# Antibody Fv variants against a Halomonas multi-sensor hybrid histidine kinase

The binder covers a mostly helical surface of a multi-sensor hybrid histidine kinase from Halomonas, where hydrophobic side chains lie among acidic, basic and neutral polar ones. The sequence shown may be a single domain of that protein. All structures and outcomes here are computed rather than measured, so every effect on binding is a prediction.

Target sequence: MTLPLESLREFDIDAGLVYADGDQELYLEVLAMFHEQLTTEFAGLPQRLRTDITTDLARQAHTLKGSASSVGATHIAAAAQVIDQQIKEGKTSLEVELLDRLHASIQSALHELNSVL

Starting antibody Fv: VH: QVQLQESGPGLVKPSETLSLTCTVSGGSTNFRLFEFTWIRQSPGKGLEWIGHILAGDLTYYNPSLKSRLTISIDTSKTQFSLKLSSVTAADTAIYYCVRKKLLSVVIIWGQGTMVTVSS VL: DIQMTQSPSSLSASVGDRVTITCQASQDVGEDLNWYQQKPGKAPKLLIYDIDNLETGVPSRFSGSGSGTDFTFTISSLQPEDIATYFCQHDGPQSSAFGGGTKVEIK

Predicted structure:
Amino acid sequence: MTLPLESLREFDIDAGLVYADGDQELYLEVLAMFHEQLTTEFAGLPQRLRTDITTDLARQAHTLKGSASSVGATHIAAAAQVIDQQIKEGKTSLEVELLDRLHASIQSALHELNSVL
Amino acid sequence: QVQLQESGPGLVKPSETLSLTCTVSGGSTNFRLFEFTWIRQSPGKGLEWIGHILAGDLTYYNPSLKSRLTISIDTSKTQFSLKLSSVTAADTAIYYCVRKKLLSVVIIWGQGTMVTVSS
Amino acid sequence: DIQMTQSPSSLSASVGDRVTITCQASQDVGEDLNWYQQKPGKAPKLLIYDIDNLETGVPSRFSGSGSGTDFTFTISSLQPEDIATYFCQHDGPQSSAFGGGTKVEIK
Repeated sequence: MTLPLESLREFDIDAGLVYADGDQELYLEVLAMFHEQLTTEFAGLPQRLRTDITTDLARQAHTLKGSASSVGATHIAAAAQVIDQQIKEGKTSLEVELLDRLHASIQSALHELNSVL
Repeated sequence: QVQLQESGPGLVKPSETLSLTCTVSGGSTNFRLFEFTWIRQSPGKGLEWIGHILAGDLTYYNPSLKSRLTISIDTSKTQFSLKLSSVTAADTAIYYCVRKKLLSVVIIWGQGTMVTVSS
Repeated sequence: DIQMTQSPSSLSASVGDRVTITCQASQDVGEDLNWYQQKPGKAPKLLIYDIDNLETGVPSRFSGSGSGTDFTFTISSLQPEDIATYFCQHDGPQSSAFGGGTKVEIK
């Protein structure tokens, strides 16, 4: 048994449904895609961002910002936005507190997605 | 490894319907997770967005072409199509298909196919 | 309907010169602004996506900037292999449009 989408606290469902043009079935498919991204492409990304910021890591942070915004994952999107901006400003080292916030937001979102997918 | 290939007749007579197919090979068969786009480039002109189909059924067309244009997807064949009716010499162009995955910055272009409208 | 006005339509510069191309949208396009390079006989190649993000393998002499309706593409030090036509593109979920292109030549 899966929980209804309206029970999610890590996701702004109304914002995510705009991306899916109001199609709730499509939104669930996009959420499943985001879940896969978080467990594969973005796996360990907050920890990997503690190292040298390569072009590939910068691209991953930007992609996470865009994906999170599209599905309404507002806490992930907010942290990823700050990270994306700091990398573009040329910072070579990111604050641990920012990366910990991103990590916590990702884990909370994964927990919720596991309950509805 | 994902590849897009445009196909269709290279020559179309004026007033007839131009019909092209884009075949996607390699990668996911869930077409609802993609945006498929047609773009053309005529000799001496820049690139022109024709339209795209989002999530398998949401179509958006260039207003200048909308009255003559149909974009569709055949889910059973993982193909998407362009039909442009009542063509003239102004529709002579290289036609490209393009795929963008939702939640992704990756954009994949086909190689393009030349279509000439001439009697 | 969004229109993209790109300028100049052509330019000629020396190797090592800084080249600047501008693109103006008829309305706010957010971050949905890309830059393409096209060489004769080839499909367009994405250089920059979402205003200022370099595509994989694109040299760092290429850059993008801007916001809202006004965008700039820069080649910091023009190289012979940069002879091409460059296009801006607005690529939103409900519509897309290209600028008219800028042909870049070496003098």

Numbering runs sequentially along each chain and follows no antibody scheme. In the starting design, heavy-chain Leu103 of CDR-H3 rests against target Tyr19, Val30, Met33, Phe34, Ser67 and Val71. The other heavy-chain loops reach target Asp23, Leu26, Glu29 and Met33, while the light chain meets target His62, Lys65 and Lys88. Each round makes one mutation in the running best, which at first is the starting design.

## Round 1: heavy-chain V106D

Predicted affinity for heavy-chain V106D is essentially flat against the running best. Neither valine nor aspartate holds a steady contact with the target from this CDR-H3 position, which may be why the added charge matters so little. The starting design stays in place.

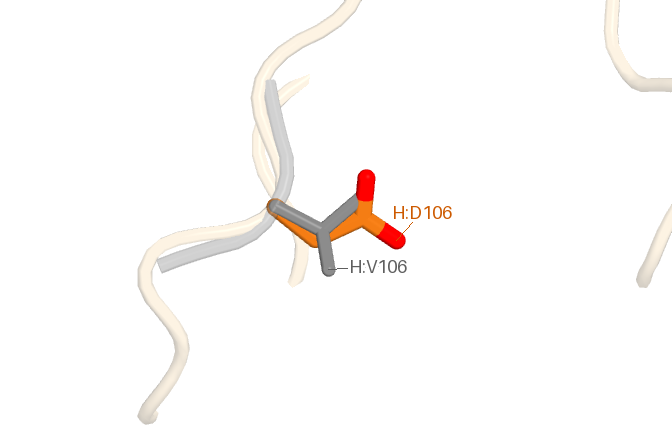
Heavy-chain V106D, with the old side chain in gray and the new one in orange; target residues, blue in close-ups, are too distant to be drawn here. Throughout, dashed lines are the polar contacts of just the one model drawn; the description keeps to bonds found in a majority of the models.

## Round 2: heavy-chain L33K

In the heavy-chain L33K variant, predicted recognition of the target improves over the running best. Lysine lies against target Met33 from CDR-H1, as leucine does. Elsewhere, the backbone of light-chain Leu54 gains a hydrogen bond to target Arg59, while heavy-chain Lys101 loses its contact with target Met33 and heavy-chain Leu103 lets go of target Tyr19. These mixed changes do not explain the gain. L33K is carried forward.

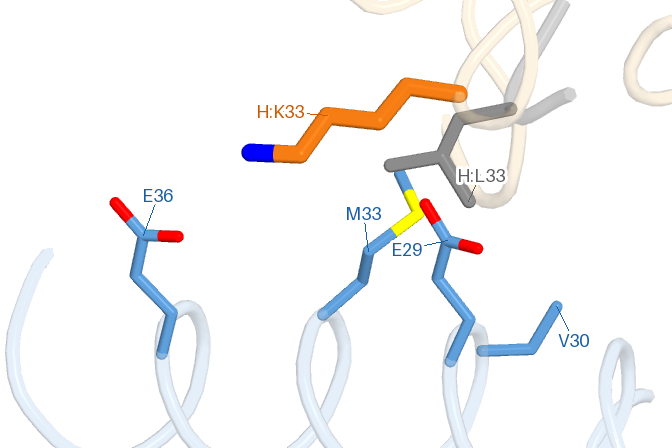
Heavy-chain L33K with target Glu29, Val30, Met33 and Glu36.

## Round 3: heavy-chain L103N

The predicted affinity conferred by heavy-chain L103N trails that of the running best. Asparagine keeps the backbone hydrogen bonds to target Gln37 and Ser67, and adds bonds to Gln37 and the backbone of Val30. However, it gives up leucine's packing against target Val30, Met33, Phe34 and Val71. Extra hydrogen bonds apparently cannot make up for leaving this hydrophobic patch poorly filled, and leucine stays.

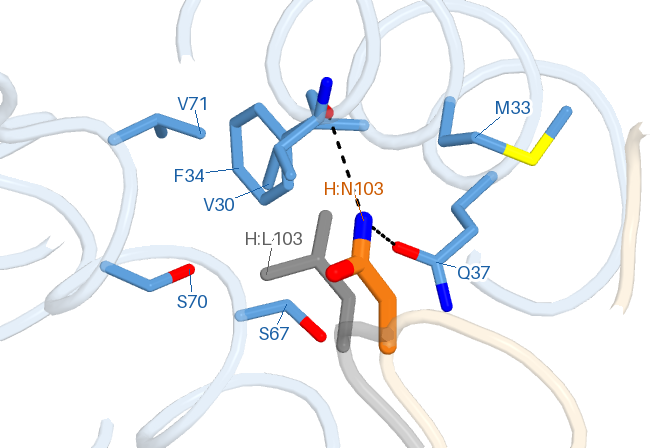
Heavy-chain L103N among target Val30, Met33, Phe34, Gln37, Ser67 and Val71.

## Round 4: light-chain N53D

With light-chain N53D, computed affinity is down from the running best. In CDR-L2, asparagine hydrogen-bonds to target His62 and Lys88 and leans on the histidine. Aspartate preserves the His62 contacts and forms a salt bridge with Lys88, so the contacts alone do not account for the loss. One possibility is that another negative charge is unwelcome beside light-chain Asp50 and Asp52, the latter already paired with that lysine. Asparagine is retained.

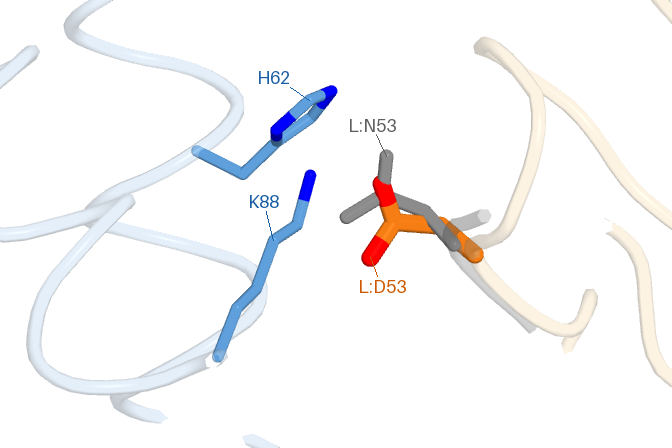
Light-chain N53D beside target His62 and Lys88.

## Round 5: heavy-chain L54R

The heavy-chain L54R variant is predicted to recognize the target better than the running best. Leucine at this CDR-H2 position only grazes target Tyr19, whereas arginine packs against it and hydrogen-bonds to both its side chain and its backbone. Heavy-chain Leu103 also regains its contacts with that tyrosine, although light-chain Tyr49 and Leu54 lose hydrogen bonds to target Arg59. A long hydrogen-bond donor seems to suit this spot, and L54R joins L33K in the running best.

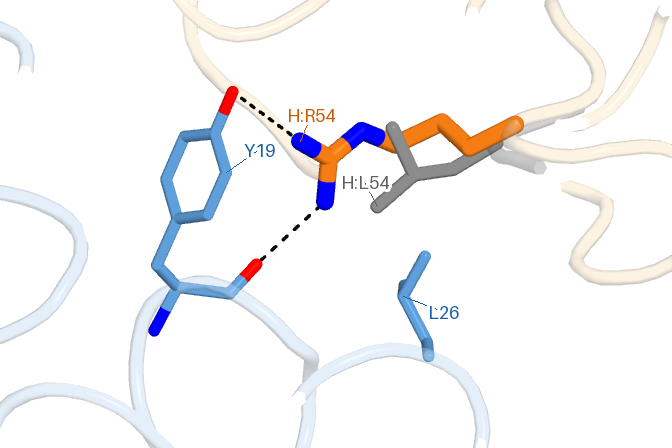
Heavy-chain L54R with target Tyr19 and Leu26.

## Round 6: heavy-chain V106D

On this newer background, the modeled affinity conferred by heavy-chain V106D roughly equals that of the running best. Valine now brushes target Arg59, but aspartate forms no lasting contact, despite having the opposite charge to that arginine. The position again looks peripheral, and valine remains.

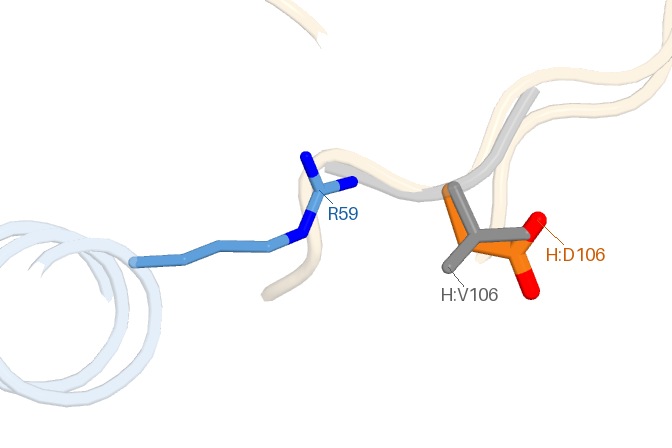
Heavy-chain V106D near target Arg59.

## Round 7: heavy-chain R54D

Predicted affinity for heavy-chain R54D is sharply down from the running best. Arginine packs and hydrogen-bonds at target Tyr19, but the aspartate variant cannot be placed reliably on the target, so its contacts are unknown. A short acidic side chain cannot donate the same hydrogen bonds, and it may be repelled by target Asp21 and Asp23. Arginine is kept.

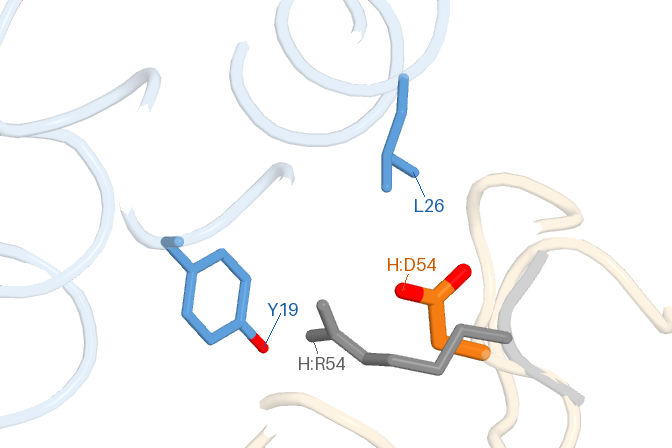
Heavy-chain R54D laid onto the earlier design's pose, with target Tyr19 and Leu26.

## Round 8: heavy-chain L102I

In the heavy-chain L102I variant, computed recognition of the target is about equal to that of the running best. Both isomers rest against target Met33 from CDR-H3, and isoleucine also reaches target Tyr19. The extra contact brings no clear benefit, which suggests that either hydrophobic shape serves. Leucine stays.

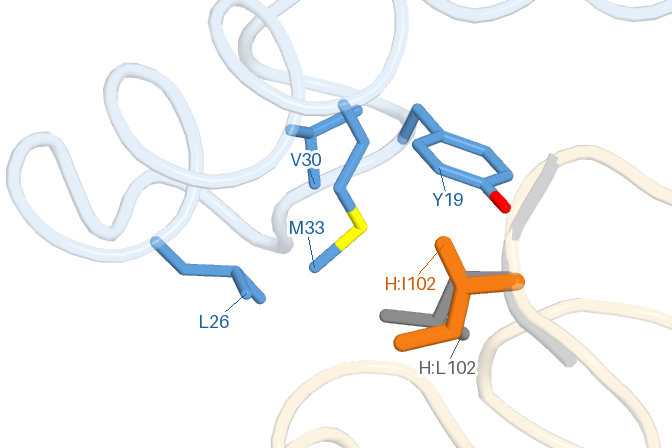
Heavy-chain L102I with target Tyr19, Leu26, Val30 and Met33.

## Round 9: light-chain N53S

The affinity expected from light-chain N53S roughly matches that of the running best. Serine keeps the hydrogen bond to target Lys88 but lacks asparagine's packing against target His62. Taken with N53D, this suggests that a neutral polar group matters more here than its exact size. The mutation is not carried forward.

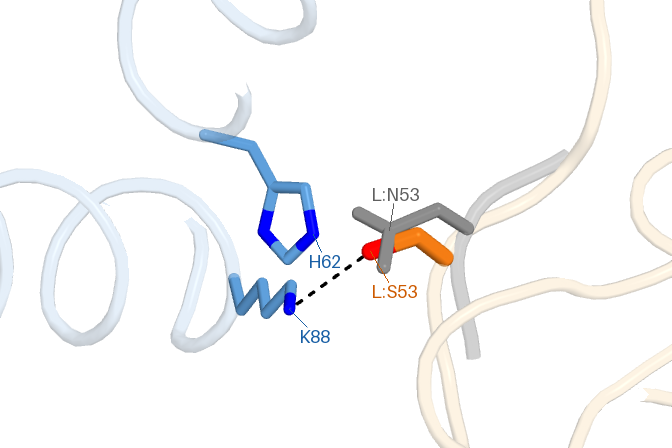
Light-chain N53S beside target His62 and Lys88.

## Round 10: light-chain T56S

Light-chain T56S leaves predicted affinity about level with the running best. Threonine in CDR-L2 hydrogen-bonds to target Arg59, while serine makes only glancing contact with it. That bond seems to contribute little, perhaps because water can readily replace it. The running best keeps threonine.

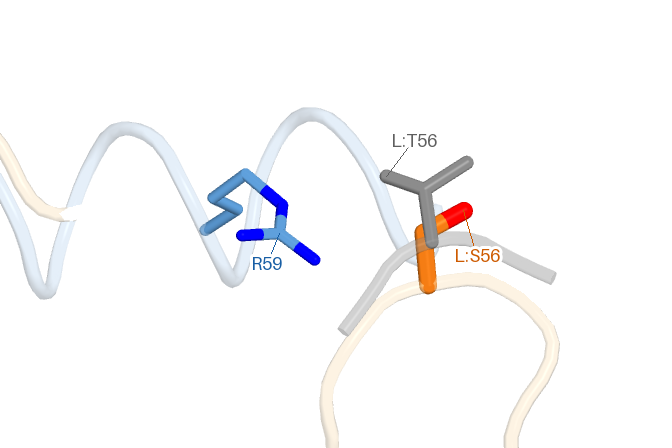
Light-chain T56S next to target Arg59.

## Round 11: heavy-chain L58F

In the heavy-chain L58F variant, modeled recognition of the target is improved over the running best. Leucine in CDR-H2 only skims target Ala20, Asp23 and Leu26, whereas phenylalanine settles against Asp21, Asp23 and Leu26. Heavy-chain Arg54 also gains a salt bridge to target Asp21 while losing its hydrogen bond to the Tyr19 side chain.

Elsewhere, heavy-chain Arg32 stops packing against target Glu29, and heavy-chain Lys33 loses a salt bridge to target Glu36. The broad ring probably fills space that leucine leaves open, and it may help position Arg54. L58F is carried forward.

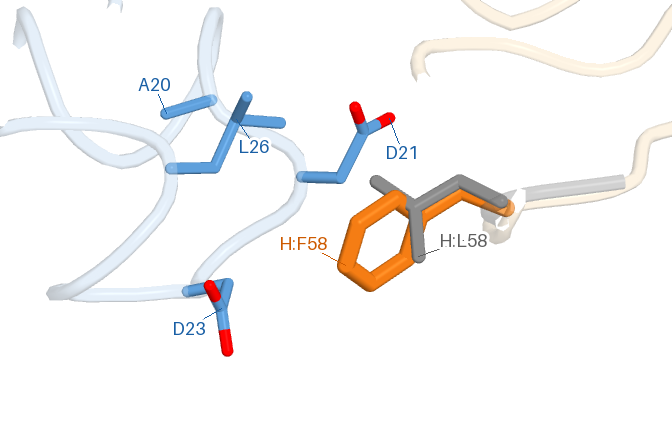
Heavy-chain L58F with target Ala20, Asp21, Asp23 and Leu26.

## Round 12: heavy-chain R54A

The computed affinity conferred by heavy-chain R54A falls below that of the running best. Alanine has no stable target contact, so the hydrogen bond to the target Tyr19 backbone and the salt bridge to Asp21 both disappear. Heavy-chain Lys33, Ala55 and Phe58 also lose packing against target Met33, Leu26 and Asp21, respectively. New contacts elsewhere, including a bond from light-chain Gln94 to the target Tyr19 backbone, apparently do not compensate. Arginine remains.

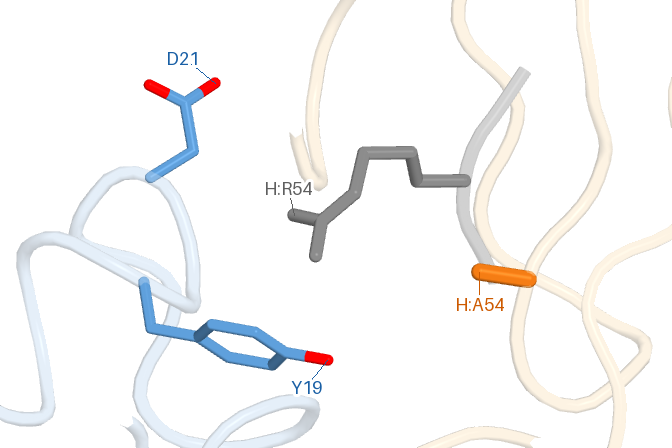
Heavy-chain R54A with target Tyr19 and Asp21.

## Round 13: heavy-chain R54K

For heavy-chain R54K, predicted affinity is effectively flat against the running best. Lysine reproduces arginine's hydrogen bond to the target Tyr19 backbone and its salt bridge to Asp21, though not its packing on Asp21. Light-chain Tyr49 and Pro93 lose packing against target Arg59 and Tyr19, respectively, at no evident cost. Reach and positive charge appear to be what this position needs. The running best keeps arginine.

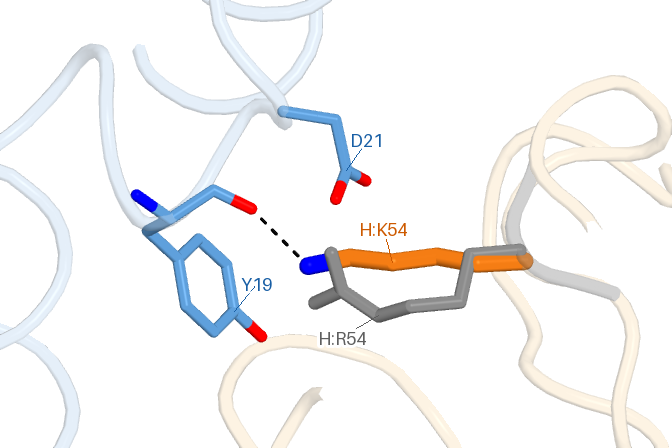
Heavy-chain R54K with target Tyr19 and Asp21.

## Round 14: heavy-chain F58N

In the heavy-chain F58N variant, predicted recognition of the target is poorer than in the running best. Asparagine offers a hydrogen bond to target Asp23 in place of the ring's packing across Asp21, Asp23 and Leu26. Heavy-chain Arg54 loses its salt bridge to target Asp21, while the contacts given up by heavy-chain Arg32, Lys33 and Arg54 in round 11 return. This reversal supports the idea that the ring both covers the surface and influences its neighbors. Phenylalanine stays.

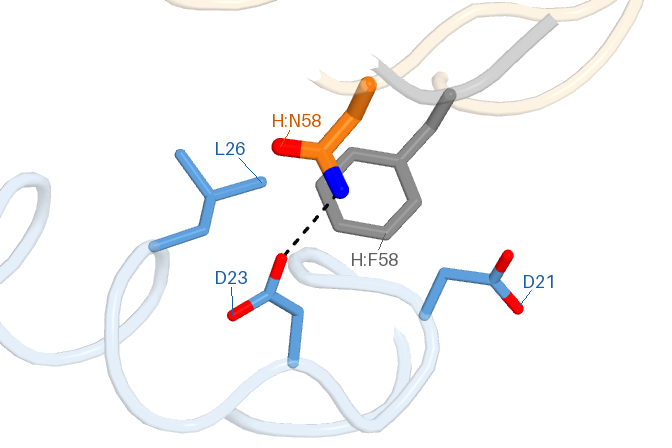
Heavy-chain F58N with target Asp21, Asp23 and Leu26.

## Heavy-chain L33K + L54R + L58F

The best design overall carries heavy-chain L33K + L54R + L58F with an unchanged light chain. It is predicted to bind far better than the starting design, and its interface is modeled with confidence.

Final sequence: VH: QVQLQESGPGLVKPSETLSLTCTVSGGSTNFRKFEFTWIRQSPGKGLEWIGHIRAGDFTYYNPSLKSRLTISIDTSKTQFSLKLSSVTAADTAIYYCVRKKLLSVVIIWGQGTMVTVSS VL: DIQMTQSPSSLSASVGDRVTITCQASQDVGEDLNWYQQKPGKAPKLLIYDIDNLETGVPSRFSGSGSGTDFTFTISSLQPEDIATYFCQHDGPQSSAFGGGTKVEIK

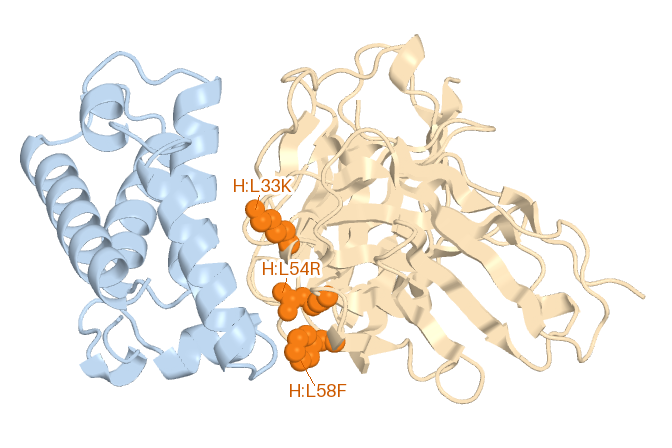
The whole final complex, with the target in pale blue, the binder in pale orange and the side chains of heavy-chain L33K + L54R + L58F as orange spheres.

## What this target wants from a binder

The predictions favor a hydrophobic side chain at heavy-chain 103, where leucine fits against target Val30, Met33, Phe34 and Val71, supported by leucine or isoleucine at heavy-chain 102. Near target Tyr19 and Asp21 they favor a long positive residue at heavy-chain 54, either arginine or lysine, together with phenylalanine at heavy-chain 58. Lysine is preferred to leucine at heavy-chain 33, for reasons the contacts leave unclear.

On the light chain, Glu31, Asp52 and Glu55 pair with target Lys65, Lys88 and Arg59, respectively, although no round tests those pairs. Light-chain 53 does best with a neutral polar residue, asparagine or serine. Heavy-chain 106 and light-chain 56 are indifferent to the mutations tried.

The predictions argue most strongly against aspartate at heavy-chain 54, and also against alanine there, aspartate at light-chain 53, and asparagine at heavy-chain 58 or 103. At those last two positions, close packing is favored over added hydrogen bonds.